We start with an 85-residue minibinder that lies against adenosylmethionine decarboxylase from a Nanoarchaeota archaeon. All structures and binding effects here are model predictions, not experimental findings.

The target: MKVSKIDGQGNHLLLECYDGNFDSLNDENLIKNFLEILPSKLKLNKISEAQVVGYNKEELESGISGMIMMAESHISIHTYPKKNFAVADVFSCKEFNVEECLRILKNRFGFKKINKKLIVREYERD

The starting design: NLLATLKAIFKGLKKAYRIAKAALKAVKEAIANGMDTPFMRQLKAAIEKTMSTLLTAMFNTIDQAYEVRKAMGGDGESEEDSIAD

Predicted complex (target, then binder):
Amino acid sequence: MKVSKIDGQGNHLLLECYDGNFDSLNDENLIKNFLEILPSKLKLNKISEAQVVGYNKEELESGISGMIMMAESHISIHTYPKKNFAVADVFSCKEFNVEECLRILKNRFGFKKINKKLIVREYERD
Amino acid sequence: NLLATLKAIFKGLKKAYRIAKAALKAVKEAIANGMDTPFMRQLKAAIEKTMSTLLTAMFNTIDQAYEVRKAMGGDGESEEDSIAD
């Protein structure tokens, strides 16, 4: 007899972040620090360093993309500094404090408005 | 009082970060202009580590101020808790 069990649920926070500060959204070191700090603030365990990549800041619409992976989670952010805008995703199998996440985003990037959507997934359990 | 001390510390950390950011820009420009040496790479890495330490300290100071204001009966929020500017 084979018994397979998937235990857990997923909490996926989708964020659209408006009216942020250009200099902060264009600062790769700030974004990397944000990604490395946020997991501990949300009581999540990171397993890697944050990866941050910037694109063509002078010739095209510039932006920075960043991601950090955790064992059962990830956090990503994509900034559009010239639009004062970013999108961010937080996925975790653990519950995390959504309001703390929003507070940190506002403190780090100066966003005046954040639209959020929280999707809760439950995996099949026996 | 503790909140005034935390605000002063935060302002000092913000200033130090701006100085480190300007230093990073100068080192990056030197590397781009032909001074791409092991020493310059080490200097760049040291400045970036200092910037990370300063950012972490700023975030921790904001968190402490937030908790102090909550303990005093507020919602903990302040417009002064932004590193953006």

The binder's second helix makes most of the contacts. Its Ser52 and Thr56 hydrogen-bond to target Asn33, Leu55 and Phe59 cover target Leu30 and Ile37, Asp63 pairs with target Lys41 and Arg103, and Tyr66 leans on that arginine. From the first helix, Tyr17 and Lys21 engage target Asp27, while the binder's tail runs past target Asn107 and Arg108.

With E48P, S52D and Y66L, the binder is predicted to grip the target far worse, finding no dependable pose. Proline may distort the second helix, aspartate brings a charge beside target Asn33, and leucine removes the ring from target Arg103. We cannot separate these effects.

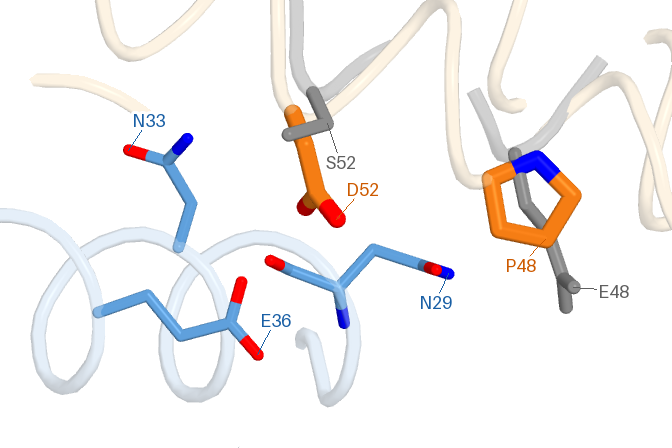
S52D and E48P overlaid near target Asn29 and Asn33, with old side chains gray, new ones orange and target residues blue. Here and below, any dashes link polar atoms that lie close in one sampled model; some don't hold up in repeat predictions, and the text doesn't count them.

The F59S, D63N, A84Y mutant is judged far worse in modelled binding, and its placement is uncertain. Neutral asparagine cannot keep the salt bridges to target Lys41 and Arg103, a plausible cost, though the other mutations may contribute.

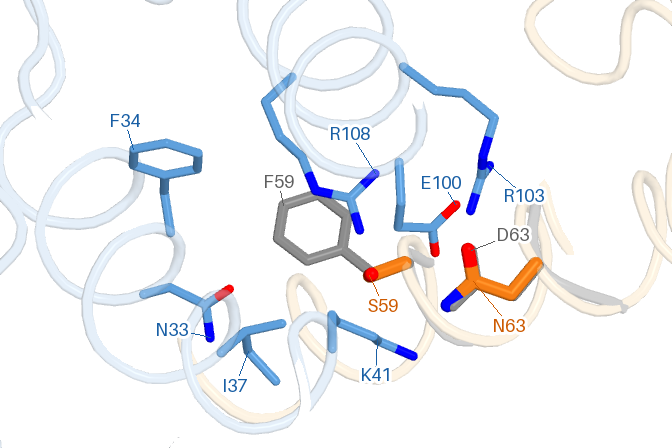
F59S and D63N overlaid near target Ile37, Lys41 and Arg103.

Following I83F, the predicted complex is far more stable. This tail residue keeps its backbone hydrogen bond to target Asn107 and its packing against Arg108, and now also reaches target Leu30. The larger ring probably covers hydrophobic surface that isoleucine leaves open. This becomes the working design.

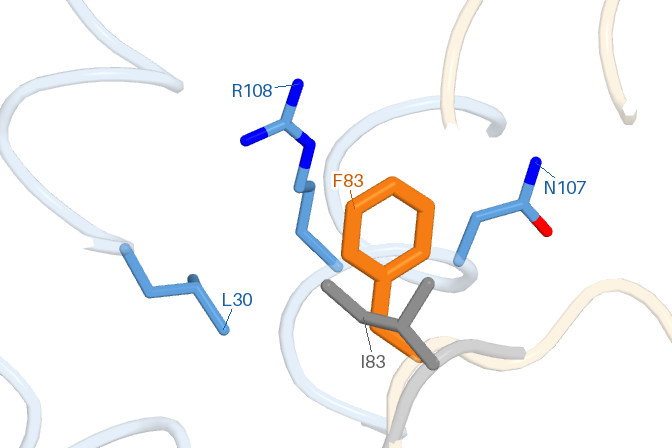
I83F beside target Leu30, Asn107 and Arg108.

With E48Q, D63E and Y66L, the expected grip is much weaker, and no clear pose emerges. Glutamate keeps the charge at 63, but its extra length may misalign the salt bridges, just as target Arg103 loses its aromatic neighbour.

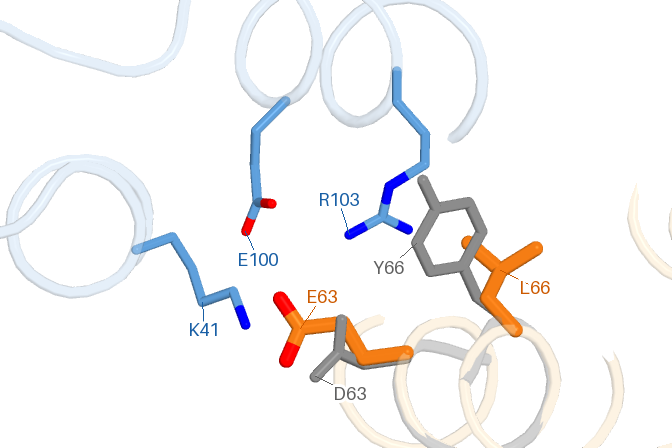
D63E and Y66L overlaid near target Lys41, Glu100 and Arg103.

Against the working design, Y66H alone has far worse predicted binding. Tyrosine rests against target Arg103, whereas the histidine mutant cannot be placed reliably. A smaller, more polar ring presumably supports the arginine less well.

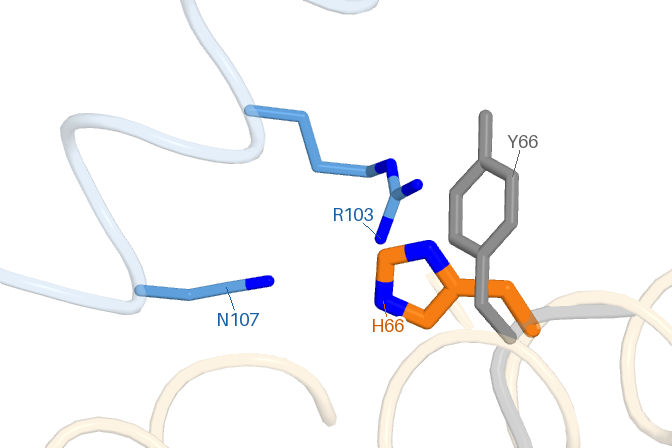
Y66H overlaid near target Arg103 and Asn107.

Following A4E, Q64E and Y66F, the modelled complex is far less stable, with no settled arrangement. Binder positions 4 and 64 have no steady target contact to lose. The missing hydroxyl near target Arg103 might matter, but so might the added negative charge.

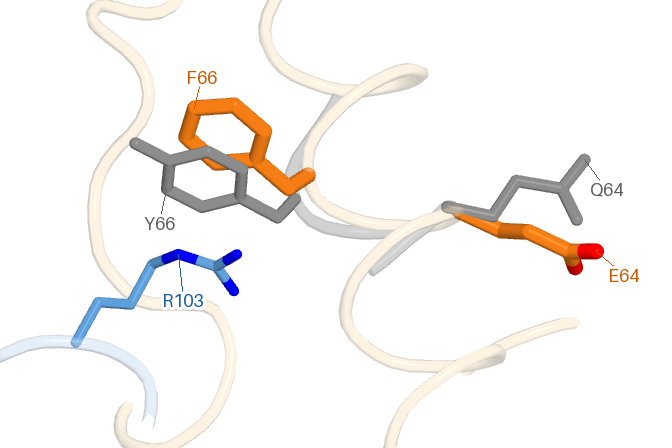
Y66F and Q64E overlaid, with target Arg103.

With S52A, F59T and F83A, the computed grip is far worse and the pose unresolved. The binder gives up the rings covering target Ile37, Ile104 and Leu30, which probably strips away too much hydrophobic contact at once.

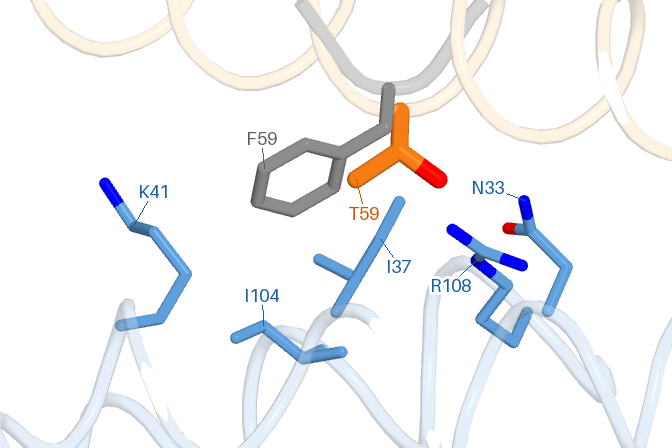
F59T overlaid near target Ile37, Lys41 and Ile104.

The S52T, T56V, A84T mutant is predicted to bind far worse and has no convincing pose. Valine resembles binder Thr56 in shape but lacks a hydroxyl to offer target Asn33, so a lost hydrogen bond is one candidate explanation.

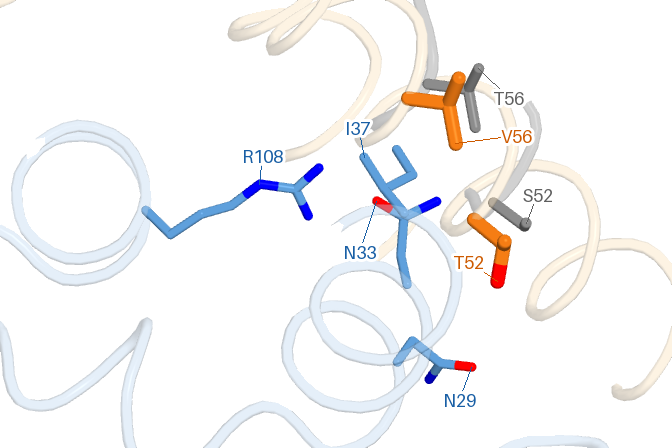
T56V and S52T overlaid near target Asn33 and Ile37.

Following I62R, D81Q and F83I, the computed complex is much less stable, its geometry undetermined. Restoring isoleucine undoes our earlier gain, and the new arginine may be repelled by target Arg103 and Arg108.

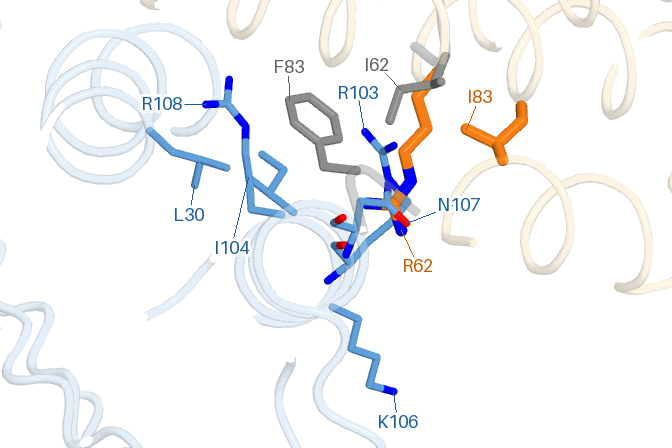
F83I and I62R overlaid near target Leu30, Arg103 and Arg108.

With E48R, F59L and I62V, the predicted hold is far weaker, and the binder has no reliable position. Leucine reshapes the surface facing target Ile37, while the other two positions only graze the target. These contacts do not readily explain so large a loss.

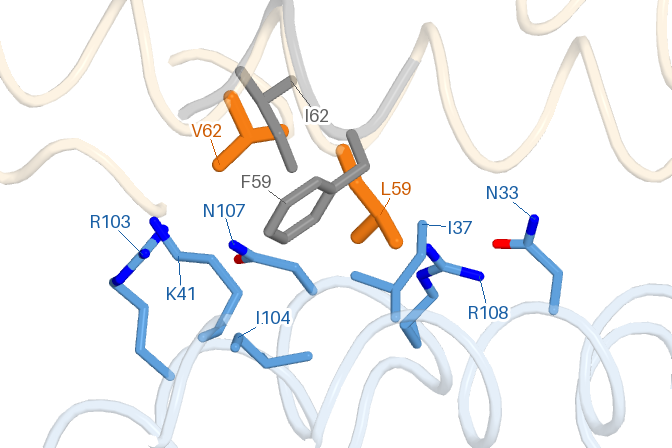
F59L and I62V overlaid near target Ile37, Ile104 and Asn107.

For L55P, F59N and E77R, modelled binding is again far worse, without a trustworthy pose. Binder Leu55 nestles against target Leu30 and Asn33. Proline removes that side chain and a backbone hydrogen-bond donor, probably disrupting the helix mid-interface.

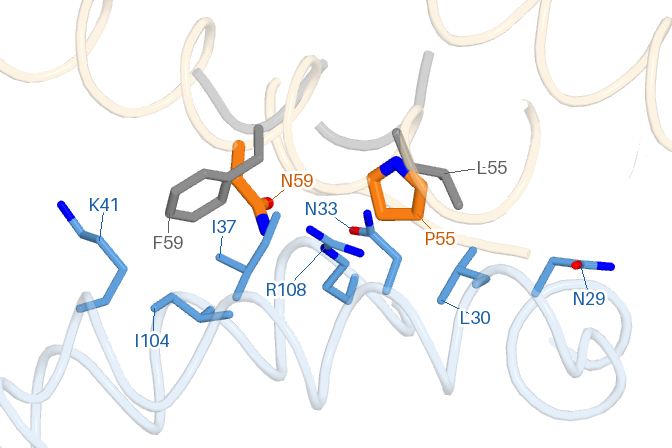
F59N and L55P overlaid near target Leu30, Asn33 and Ile37.

Following Y17N, T56S and A84H, the predicted complex is far less stable and poorly defined. Asparagine is probably too short to inherit tyrosine's hydrogen bond to target Asp27, and serine lacks the methyl group that threonine can offer target Ile37.

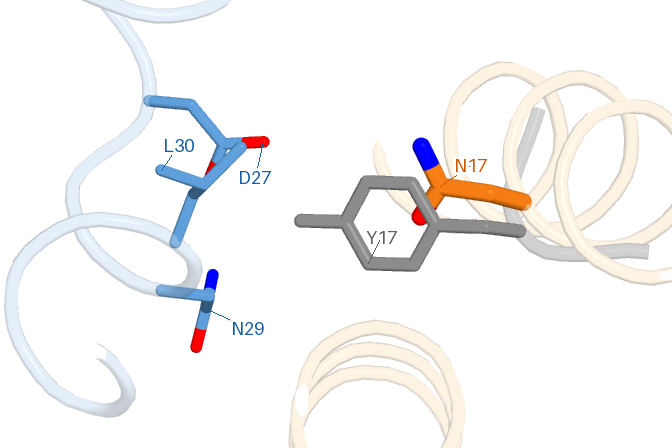
Y17N overlaid near target Asp27, Asn29 and Leu30.

With S52N, I62L and E79D, the binder is predicted to grip better. Its Asn52 adds a hydrogen bond to target Asn33 alongside the existing backbone one, and its Leu62 settles against target Asn107, which isoleucine only brushes. Position 79 still makes no steady contact. Either new interaction could explain the gain, and all three mutations enter the working design.

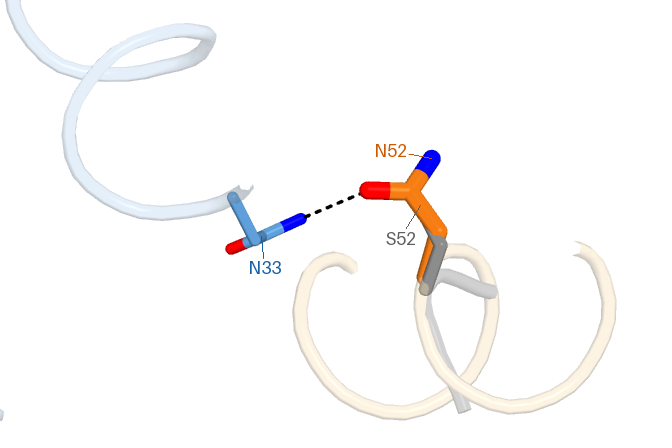
S52N beside target Asn33.

The L55M, L62A, E77T mutant falls far behind in computed binding. Methionine keeps leucine's contacts and adds target Asn29, and binder Asp81 gains a backbone hydrogen bond to target Asn107. But binder Ala62 lets go of that asparagine, Thr77 no longer brushes target Arg103, and Phe83 leaves target Leu30. The lost packing apparently outweighs the gains.

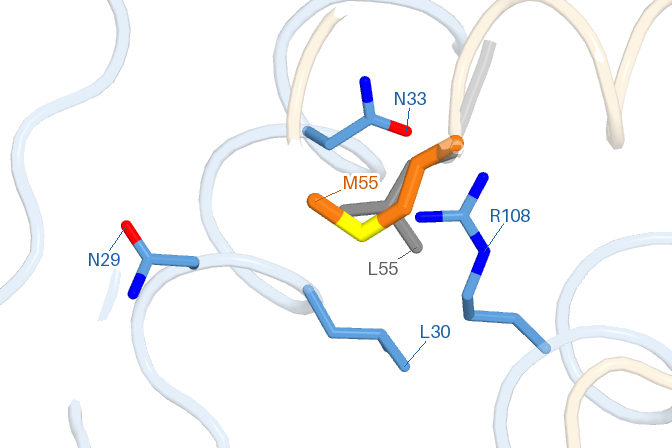
L55M beside target Asn29, Leu30 and Asn33.

Following T56H, Y66Q and D81E, the modelled complex is much less stable, and no firm pose results. Histidine may be too bulky for threonine's place by target Asn33 and Ile37, while glutamine offers target Arg103 no ring.

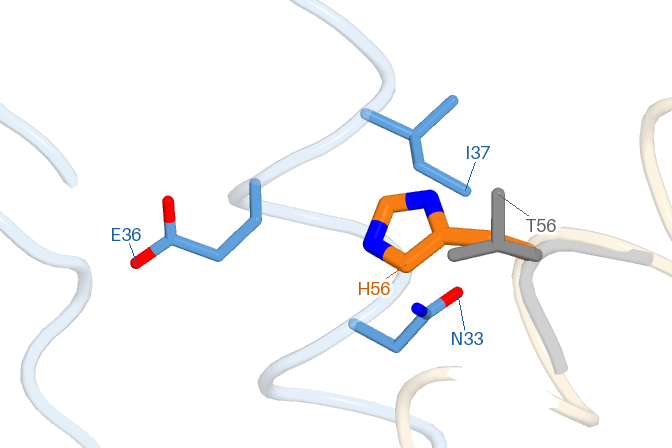
T56H overlaid near target Asn33, Glu36 and Ile37.

With A45K, F59S and E77L, the predicted grip is better. Binder Leu77 lies against target Arg103, which glutamate hardly reaches, while Lys45 on the binder makes no steady contact. Serine gives up most of the packing at 59, and binder Phe83 loses target Leu30. However, target Lys41 gains a hydrogen bond from binder Asn60 and packing from binder Asp63, perhaps because removing the ring makes room. All three mutations join the working design. Notice that F59S also appears in an earlier losing mutant: a group's outcome need not apply to each member.

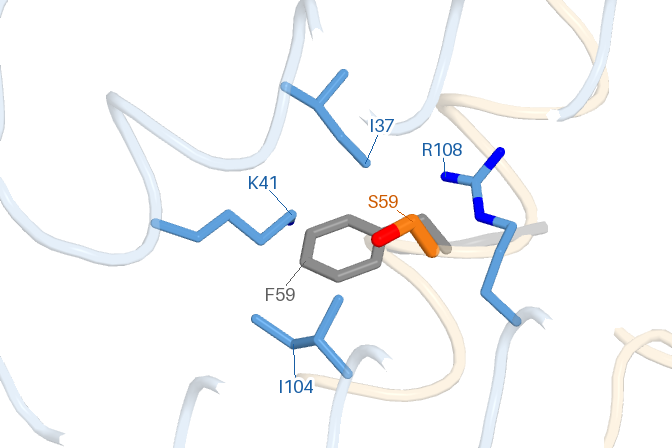
F59S beside target Ile37, Lys41, Ile104 and Arg108.

Against this working design, L62K, L77I and D81S give far worse predicted binding and an uncertain pose. Lysine replaces the leucine on target Asn107 with a positive charge near target Arg108, and isoleucine's different branching may fit target Arg103 less well.

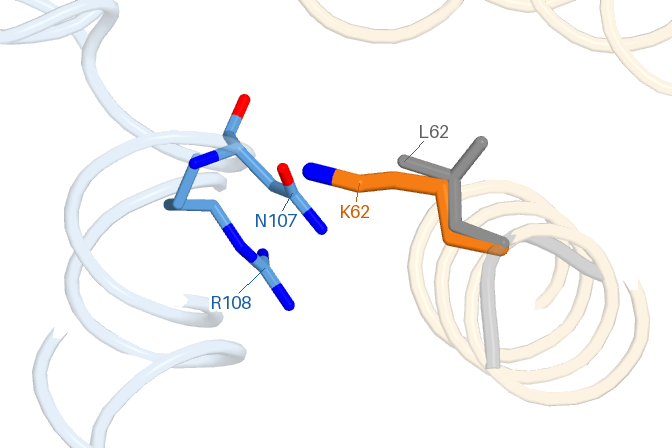
L62K overlaid near target Asn107 and Arg108.

Following L24N, L55T and F83W, the computed complex is far less stable, with no clear docking position. Threonine probably covers target Leu30 less well than leucine, and tryptophan may crowd the tail's backbone bond to target Asn107.

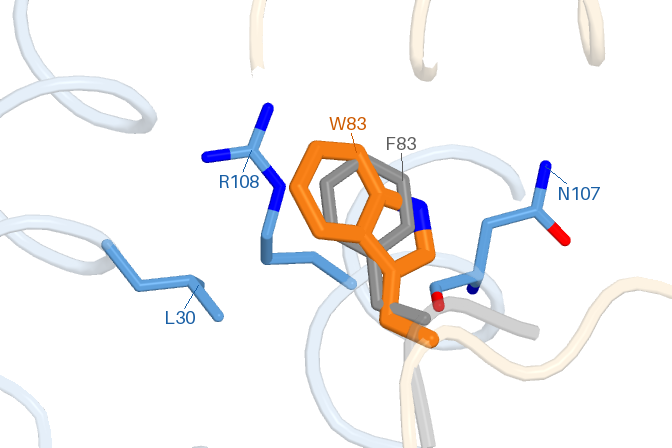
F83W with target Leu30, Asn107 and Arg108.

The best design therefore carries A45K, S52N, F59S, I62L, E77L, E79D and I83F. It is predicted to bind far better than the start, with a confidently modelled interface.

Its sequence: NLLATLKAIFKGLKKAYRIAKAALKAVKEAIANGMDTPFMRQLKKAIEKTMNTLLTAMSNTLDQAYEVRKAMGGDGLSDEDSFAD

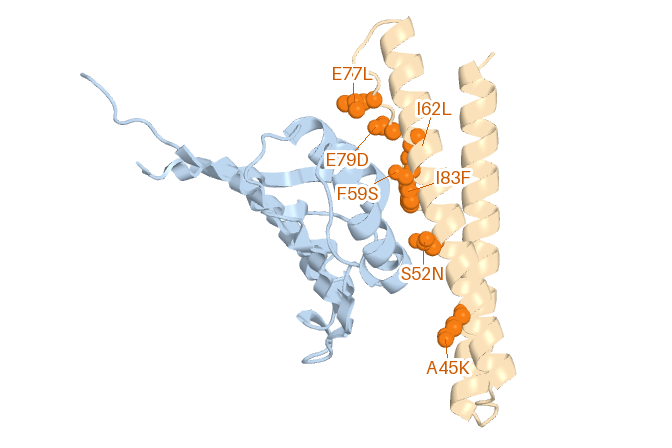
The final complex, target pale blue and binder pale orange, with mutated side chains as orange spheres.

So what does this target want? The predictions favor an unbroken second helix presenting hydrogen-bonding Asn52 and Thr56 to target Asn33, hydrophobic Leu55 to target Leu30, and Leu62 to target Asn107. They favor meeting target Lys41 with polar Asn60 and acidic Asp63, and surrounding target Arg103 with that same aspartate, aromatic Tyr66 and nonpolar Leu77. At the edges, binder Tyr17 and Lys21 hold target Asp27, and Phe83 rests on target Arg108 while its backbone bonds to target Asn107. Only Phe83 and Tyr66 are supported by single mutations; the rest is inferred from contacts and grouped changes. A ring at 59 is dispensable, at least in the final combination.

The predictions disfavor mutants that put proline in the second helix, place a positive charge or small side chain at 62, replace Tyr66, or disturb binder Leu55, Thr56 or Asp63.